Sequence edits at the interface of an antibody Fv with ubiquitin-related modifier 1 homolog

The starting design was an antibody Fv that sat across the strands of its target, ubiquitin-related modifier 1 homolog, and reached an adjoining loop and helix.

Target sequence: MKITIELSGGLEILFNKEAKHEVELADRTVISLKDLLVYIKDNLIKERPDLFIVDGTVRPGILVLVNDCDWELLGGLDHEVQDGDVVVFISTLHGG

Starting design: VH: QVQLVQSGAEVKKPGASVKVSCKASGYNFLIFLINWMRQAPGQGLEWMGWILPSYGVATYADKFQGRVTFTLDTSISTAYMELSRLRSDDTAVYYCARSGKSRYGGFYWGQGTLVTVSS VL: DVVMTQSPLSLPVTLGQPASISCRSSQSLVDSGGKNDLHWYLQKPGQSPQLLIYLASNRASGVPDRFSGSGSGTDFTLKISRVEAEDVGVYYCMQRFRLRPTFGQGTKLEIK

With residues numbered sequentially along each chain, the heavy-chain loops covered target Leu63, Leu65, Val86 and Ile90, together with the acidic loop bearing Asp68 and Asp70. The light chain mainly faced a charged surface formed by target Glu6, Lys20 and Glu22. All structures and outcomes described here were computed, and none was confirmed by experiment. Each variant was made from, and compared with, the current lead, initially the starting design.

1. For this binder, light F97M was predicted to hinder binding. Light Phe97, in CDR-L3, had rested against target Glu6, Ala19 and Lys20, and the variant could not be placed reliably. A flexible methionine may have been a poor substitute for the flat ring.

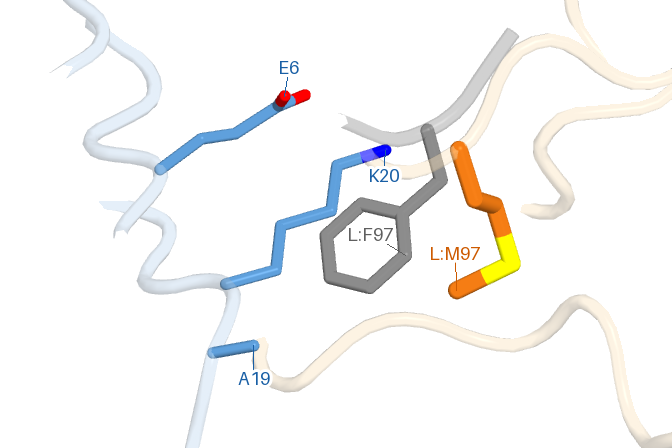
Light F97M beside target Glu6, Ala19 and Lys20, with the old side chain gray, the new one orange and target residues blue. These views use one predicted model apiece and draw its polar contacts as dashes; the text goes by what most predictions agree on, which may be fewer bonds.

2. All told, the light R96K variant was expected to bind the target more weakly. Light Arg96, in CDR-L3, had formed a salt bridge with target Asp68. No dependable pose emerged although lysine kept the charge, suggesting that arginine's reach or hydrogen-bonding geometry mattered.

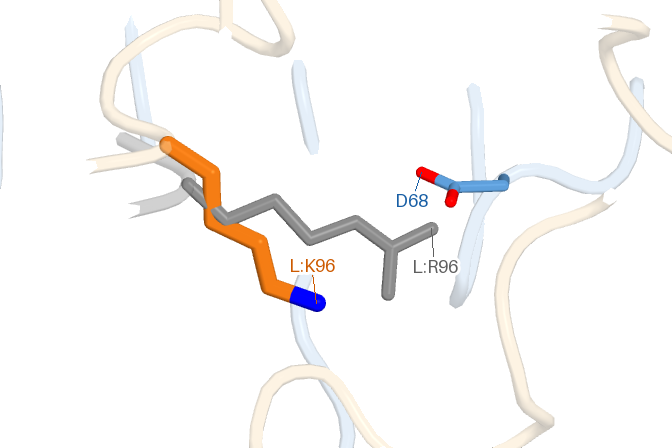
Light R96K beside target Asp68.

3. Where heavy S99R was made, predicted affinity slipped. Heavy Ser99, in CDR-H3, had lain against target Asp68 and hydrogen-bonded to it. The arginine's contacts were unresolved; despite its complementary charge, it was perhaps too large for this site.

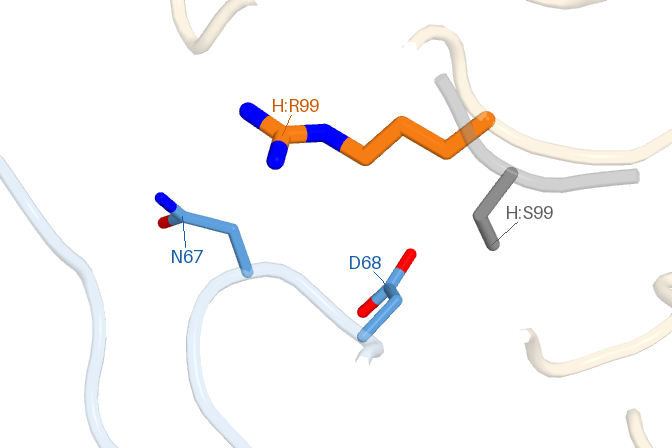
Heavy S99R with target Asn67 and Asp68.

4. In the light S32R variant, modelled recognition of the target was poorer. Light Ser32, in CDR-L1, had hydrogen-bonded to the backbone of target Glu22. A long side chain might not suit so close an approach, but the pose was too uncertain to show this.

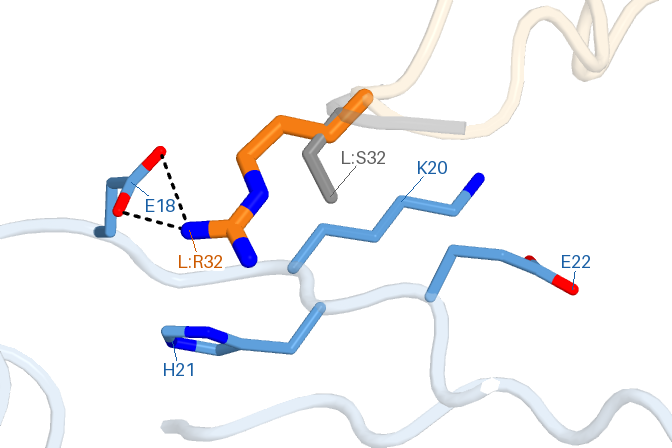
Light S32R near target Lys20, His21 and Glu22.

5. For the heavy R103N variant, predicted affinity fell relative to the current lead. Heavy Arg103, in CDR-H3, had formed a salt bridge with target Glu6 and touched Val86. The variant lacked a reliable pose, and the short, neutral asparagine probably could not fill both roles.

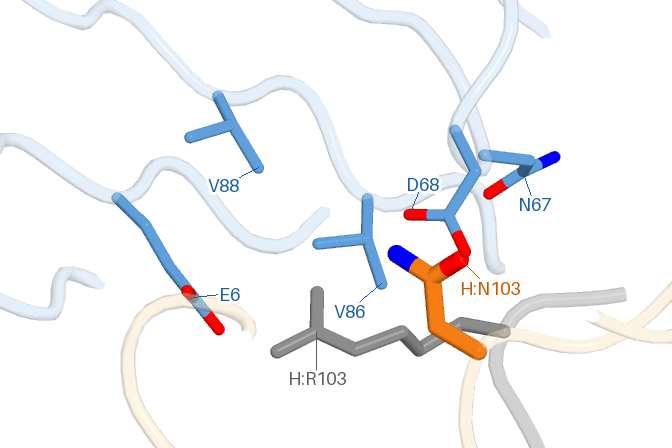
Heavy R103N among target Glu6, Asp68, Val86 and Val88.

6. Computationally, the binder carrying heavy L52V bound less favorably than the current lead. Heavy Leu52, in CDR-H2, had contacted target Leu65 and Asp70. Valine, shorter and branched nearer the backbone, may have fallen short of them, although its placement was uncertain.

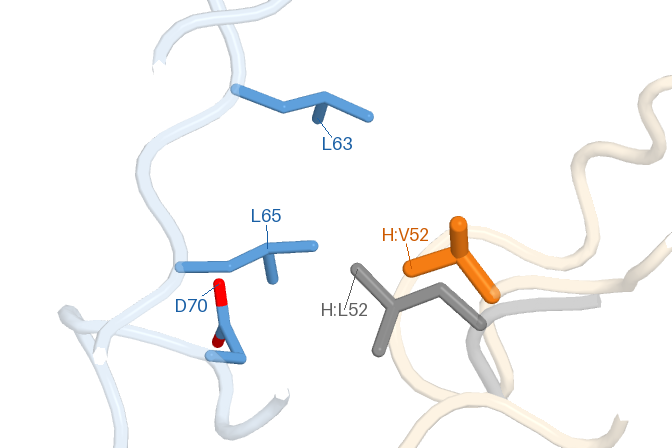
Heavy L52V, laid onto the earlier design's pose, with target Leu63, Leu65 and Asp70.

7. Light S32E/R96F was predicted to hinder binding. The edits replaced the side chains that had bonded to the backbone of target Glu22 and paired with Asp68, and no trustworthy pose resulted. Repulsion near target Glu22 or loss of the salt bridge could each have contributed.

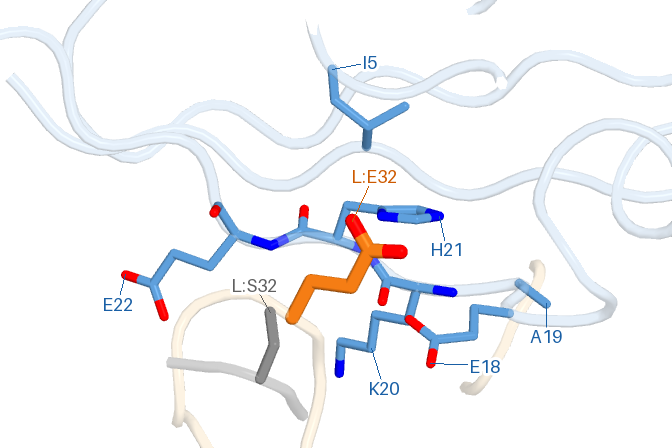
Light S32E, laid onto the earlier design's pose, near target Lys20, His21 and Glu22.

8. Overall, the heavy L52V/light K35Y variant was expected to bind more weakly. Light Lys35, in CDR-L1, had made a hydrogen bond to target Thr4 and a salt bridge to Glu22, the latter unavailable to tyrosine. With the pose unresolved and heavy L52V already unfavorable alone, the tyrosine's own effect remained unknown.

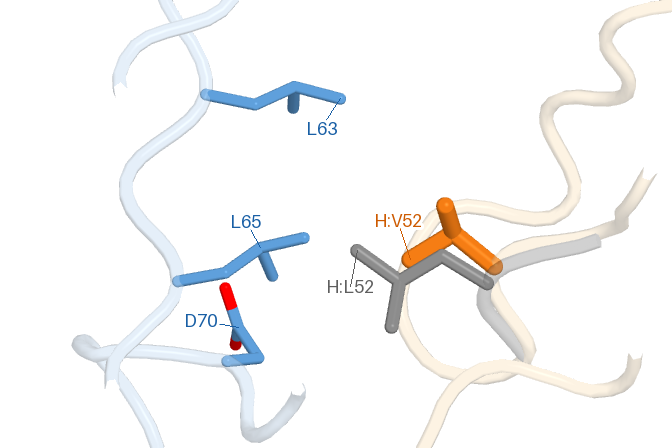
Heavy L52V in the two-edit variant, laid onto the earlier design's pose, with target Leu63, Leu65 and Asp70.

9. Where heavy Y55F was made, computed affinity slipped. Heavy Tyr55, in CDR-H2, had lain against target Leu63 and Asp70, and removing only its hydroxyl left the complex poorly defined. This suggested a preference for a polar group beside the acidic loop. The starting design remained the current lead.

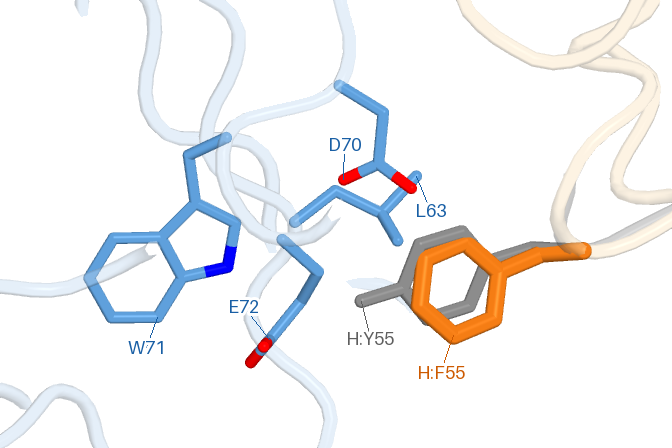
Heavy Y55F with target Leu63, Asp70, Trp71 and Glu72.

10. In the heavy Y55R/V57M variant, predicted recognition of the target was far better. Heavy Arg55 retained contact with target Leu63 and added a salt bridge to Asp70. Nearby in CDR-H2, heavy Met57 settled against target Leu63 and Thr92, which valine had only grazed, and heavy Leu52 also reached Leu63. Charge pairing and fuller nonpolar packing plausibly explained the gain, although neither edit was tested alone. Both were carried forward.

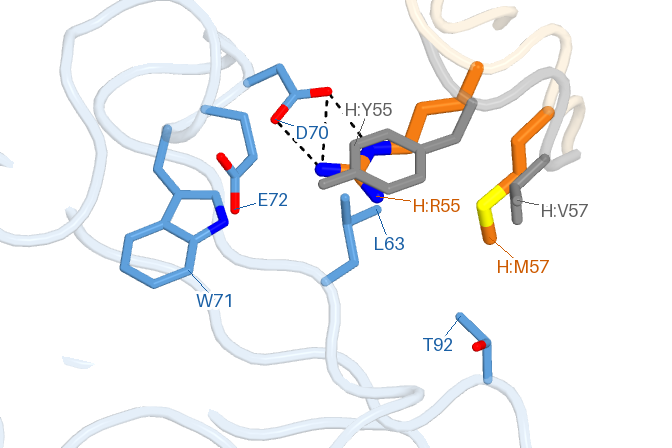
Heavy Y55R/V57M with target Leu63, Asp70 and Thr92.

11. For heavy L30T/light D37S, predicted affinity fell far below that of the current lead. Heavy Leu30, in CDR-H1, had scarcely met target Leu73, whereas light Asp37, in CDR-L1, had formed a salt bridge with target Lys20 while lying near the like-charged Glu6. Losing that bridge may have outweighed any relief of repulsion, but the pose was unreliable and the edits were not separated.

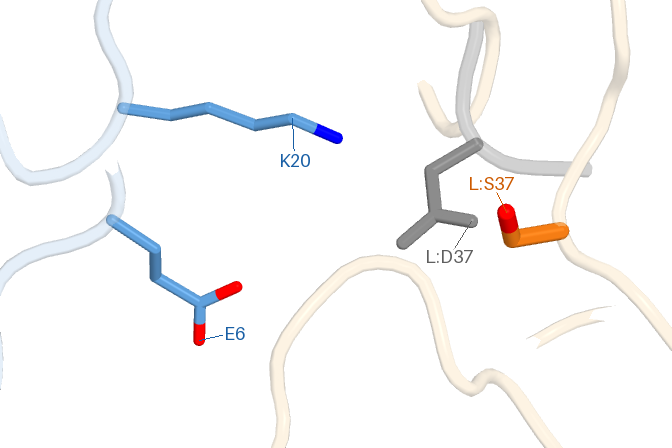
Light D37S with target Glu6 and Lys20.

12. Computationally, the binder carrying light R98L bound more favorably than the current lead and replaced it. In CDR-L3, light Arg98 had formed a salt bridge with target Glu12, hydrogen-bonded to the Leu7 backbone and touched Ser8. Leucine gave these up, kept the backbone hydrogen bond to target Glu6 and packed against that residue. The contacts did not fully explain the gain; perhaps arginine's polar bonds had poorly repaid the cost of shedding water.

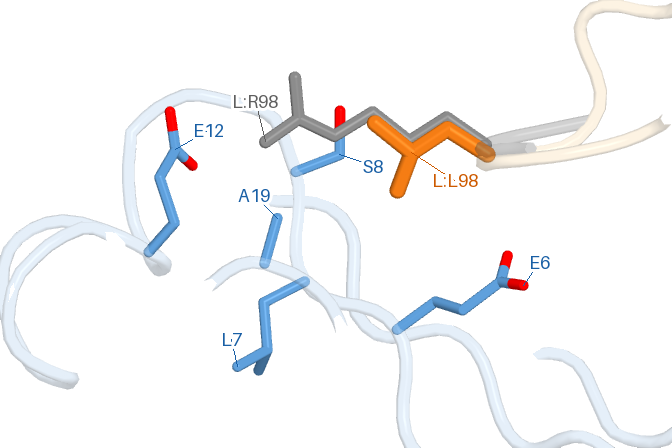
Light R98L with target Glu6, Leu7, Ser8 and Glu12.

13. Heavy S99Y/light F97S was predicted to hinder binding severely. Heavy Tyr99 lost serine's hydrogen bond to target Asp68 and hardly touched it, while light Ser97 exchanged the ring's packing for a hydrogen bond to target Lys20. Heavy Arg103 also lost its bridge to target Glu6, and heavy Tyr104 its contact with target Val86, suggesting a wider disturbance of CDR-H3.

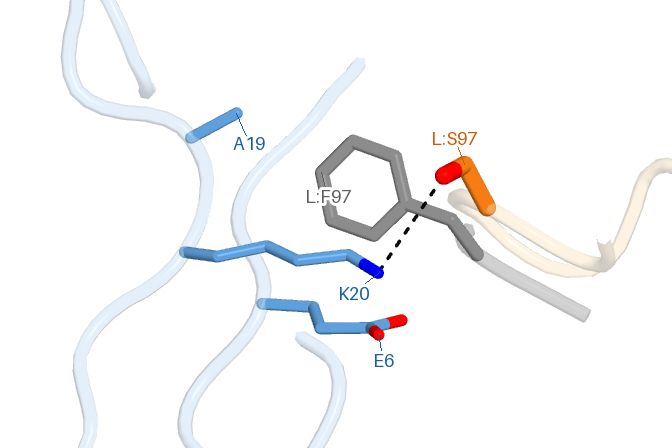
Light F97S with target Glu6, Ala19 and Lys20.

14. All told, the light G33N/F97I variant was expected to bind much more weakly. Light Asn33, in CDR-L1, met target Glu22 more fully than glycine had, but light Ser32 lost its hydrogen bond there. Light Ile97 merely brushed target Glu6 and no longer covered Ala19 or Lys20, although light Leu98 gained contact with Ala19. Loss of the ring or of glycine's flexibility could have been responsible.

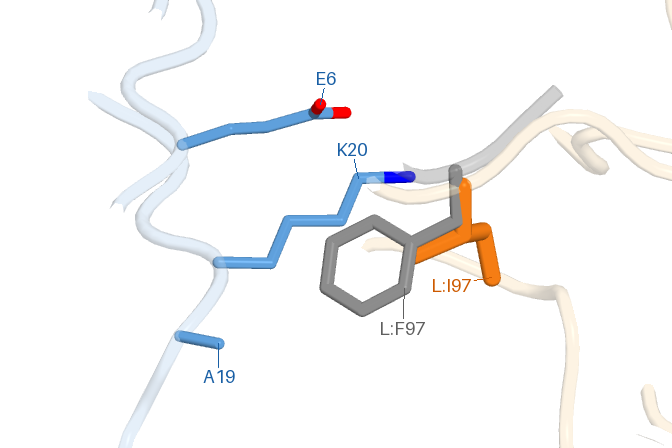
Light F97I with target Glu6, Ala19 and Lys20.

15. Where heavy L33I/light F97W was made, predicted affinity climbed, and both edits entered the current lead. Heavy Ile33, in CDR-H1, kept leucine's packing and backbone hydrogen bond with target Asp68 but no longer touched Leu65. Light Trp97 stayed against target Lys20 while leaving Glu6 and Ala19. Elsewhere, heavy Ile31 reached target Leu74, and light Leu98 gained target Ala19 but lost its backbone hydrogen bond to Glu6. These mixed changes offered no clear explanation, and neither edit could be credited alone.

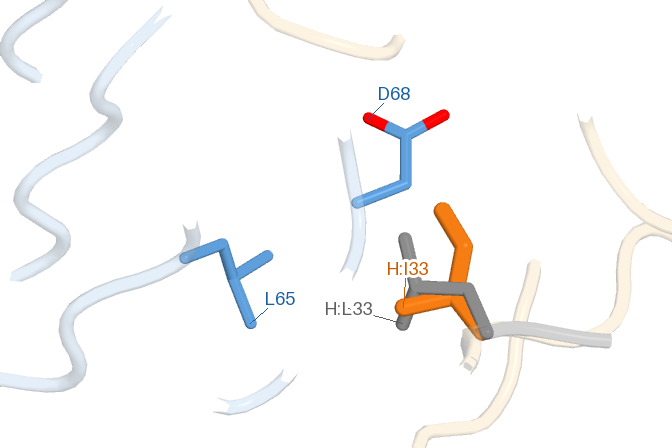
Heavy L33I with target Leu65 and Asp68.

16. In the light L98G variant, modelled recognition was far poorer. Light Leu98 had covered target Glu6 and Ala19, whereas glycine only skimmed Glu6. Heavy Ile31 and Trp50 also lost contact with target Leu74 and Ile90, respectively, suggesting that the leucine had helped to seat the whole Fv.

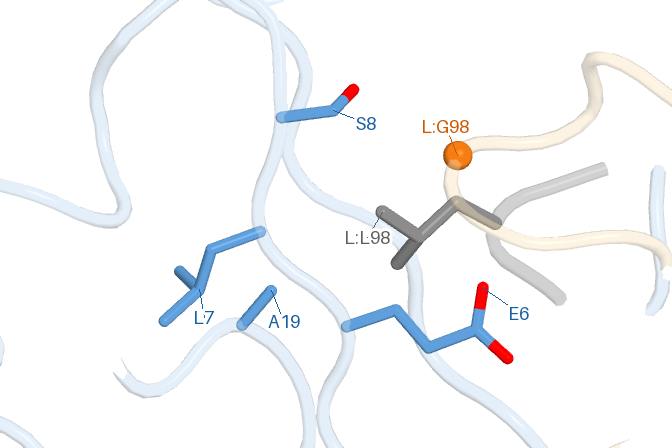
Light L98G with target Glu6, Leu7, Ser8 and Ala19.

17. For heavy L52R/R55K, predicted affinity fell sharply relative to the current lead. Heavy Leu52 and Arg55 had both engaged target Leu63 and Asp70, and the variant could not be positioned with confidence. A charge at a nonpolar packing position, or poorer pairing of lysine with target Asp70, may have contributed.

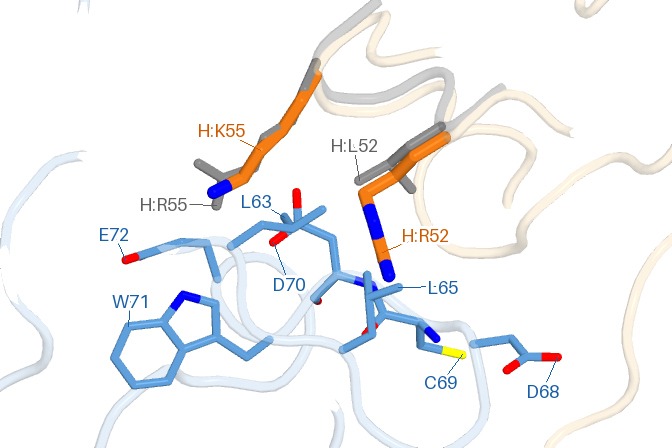
Heavy L52R/R55K, laid onto the earlier design's pose, with target Leu63, Leu65, Asp68 and Asp70.

The best design was variant 15, which combined heavy L33I/Y55R/V57M with light F97W/R98L. Its interface was modelled with confidence, and it was predicted to bind far better than the starting design.

Final design: VH: QVQLVQSGAEVKKPGASVKVSCKASGYNFLIFIINWMRQAPGQGLEWMGWILPSRGMATYADKFQGRVTFTLDTSISTAYMELSRLRSDDTAVYYCARSGKSRYGGFYWGQGTLVTVSS VL: DVVMTQSPLSLPVTLGQPASISCRSSQSLVDSGGKNDLHWYLQKPGQSPQLLIYLASNRASGVPDRFSGSGSGTDFTLKISRVEAEDVGVYYCMQRWLLRPTFGQGTKLEIK

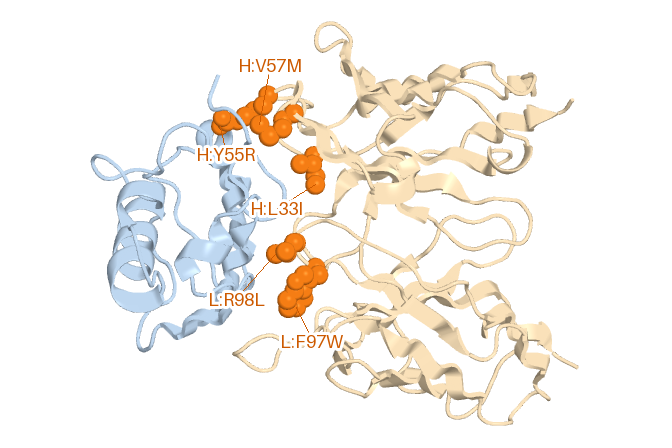
The whole final complex, with the target pale blue, the binder pale orange and side chains that differ from the start as orange spheres.

Against this target, the predictions favored charge pairing supported by nonpolar packing. Arginines at heavy 55, heavy 103 and light 96 together engaged target Asp70, Glu6 and Asp68, while the small heavy Ser54 and Ser99 hydrogen-bonded to the acidic loop. Light Lys35 and Asp37 paired with target Glu22 and Lys20. The preferred packing came from heavy Leu52 and Met57 over target Leu63, an aromatic ring at light 97 against target Lys20, and leucine at light 98 over target Glu6 and Ala19. Heavy Ile31, Phe32, Trp50 and Tyr104 and light Leu99 added contacts but, like heavy Ser54, were never varied.

The predictions disfavored variants that shortened heavy Leu52 or light Leu98, removed the ring at light 97, or replaced the retained salt-bridging arginines, even with lysine. Nor did they favor positive charge indiscriminately: arginine fared worse than serine at heavy 99 and light 32, and worse than leucine at light 98, despite nearby acidic target residues.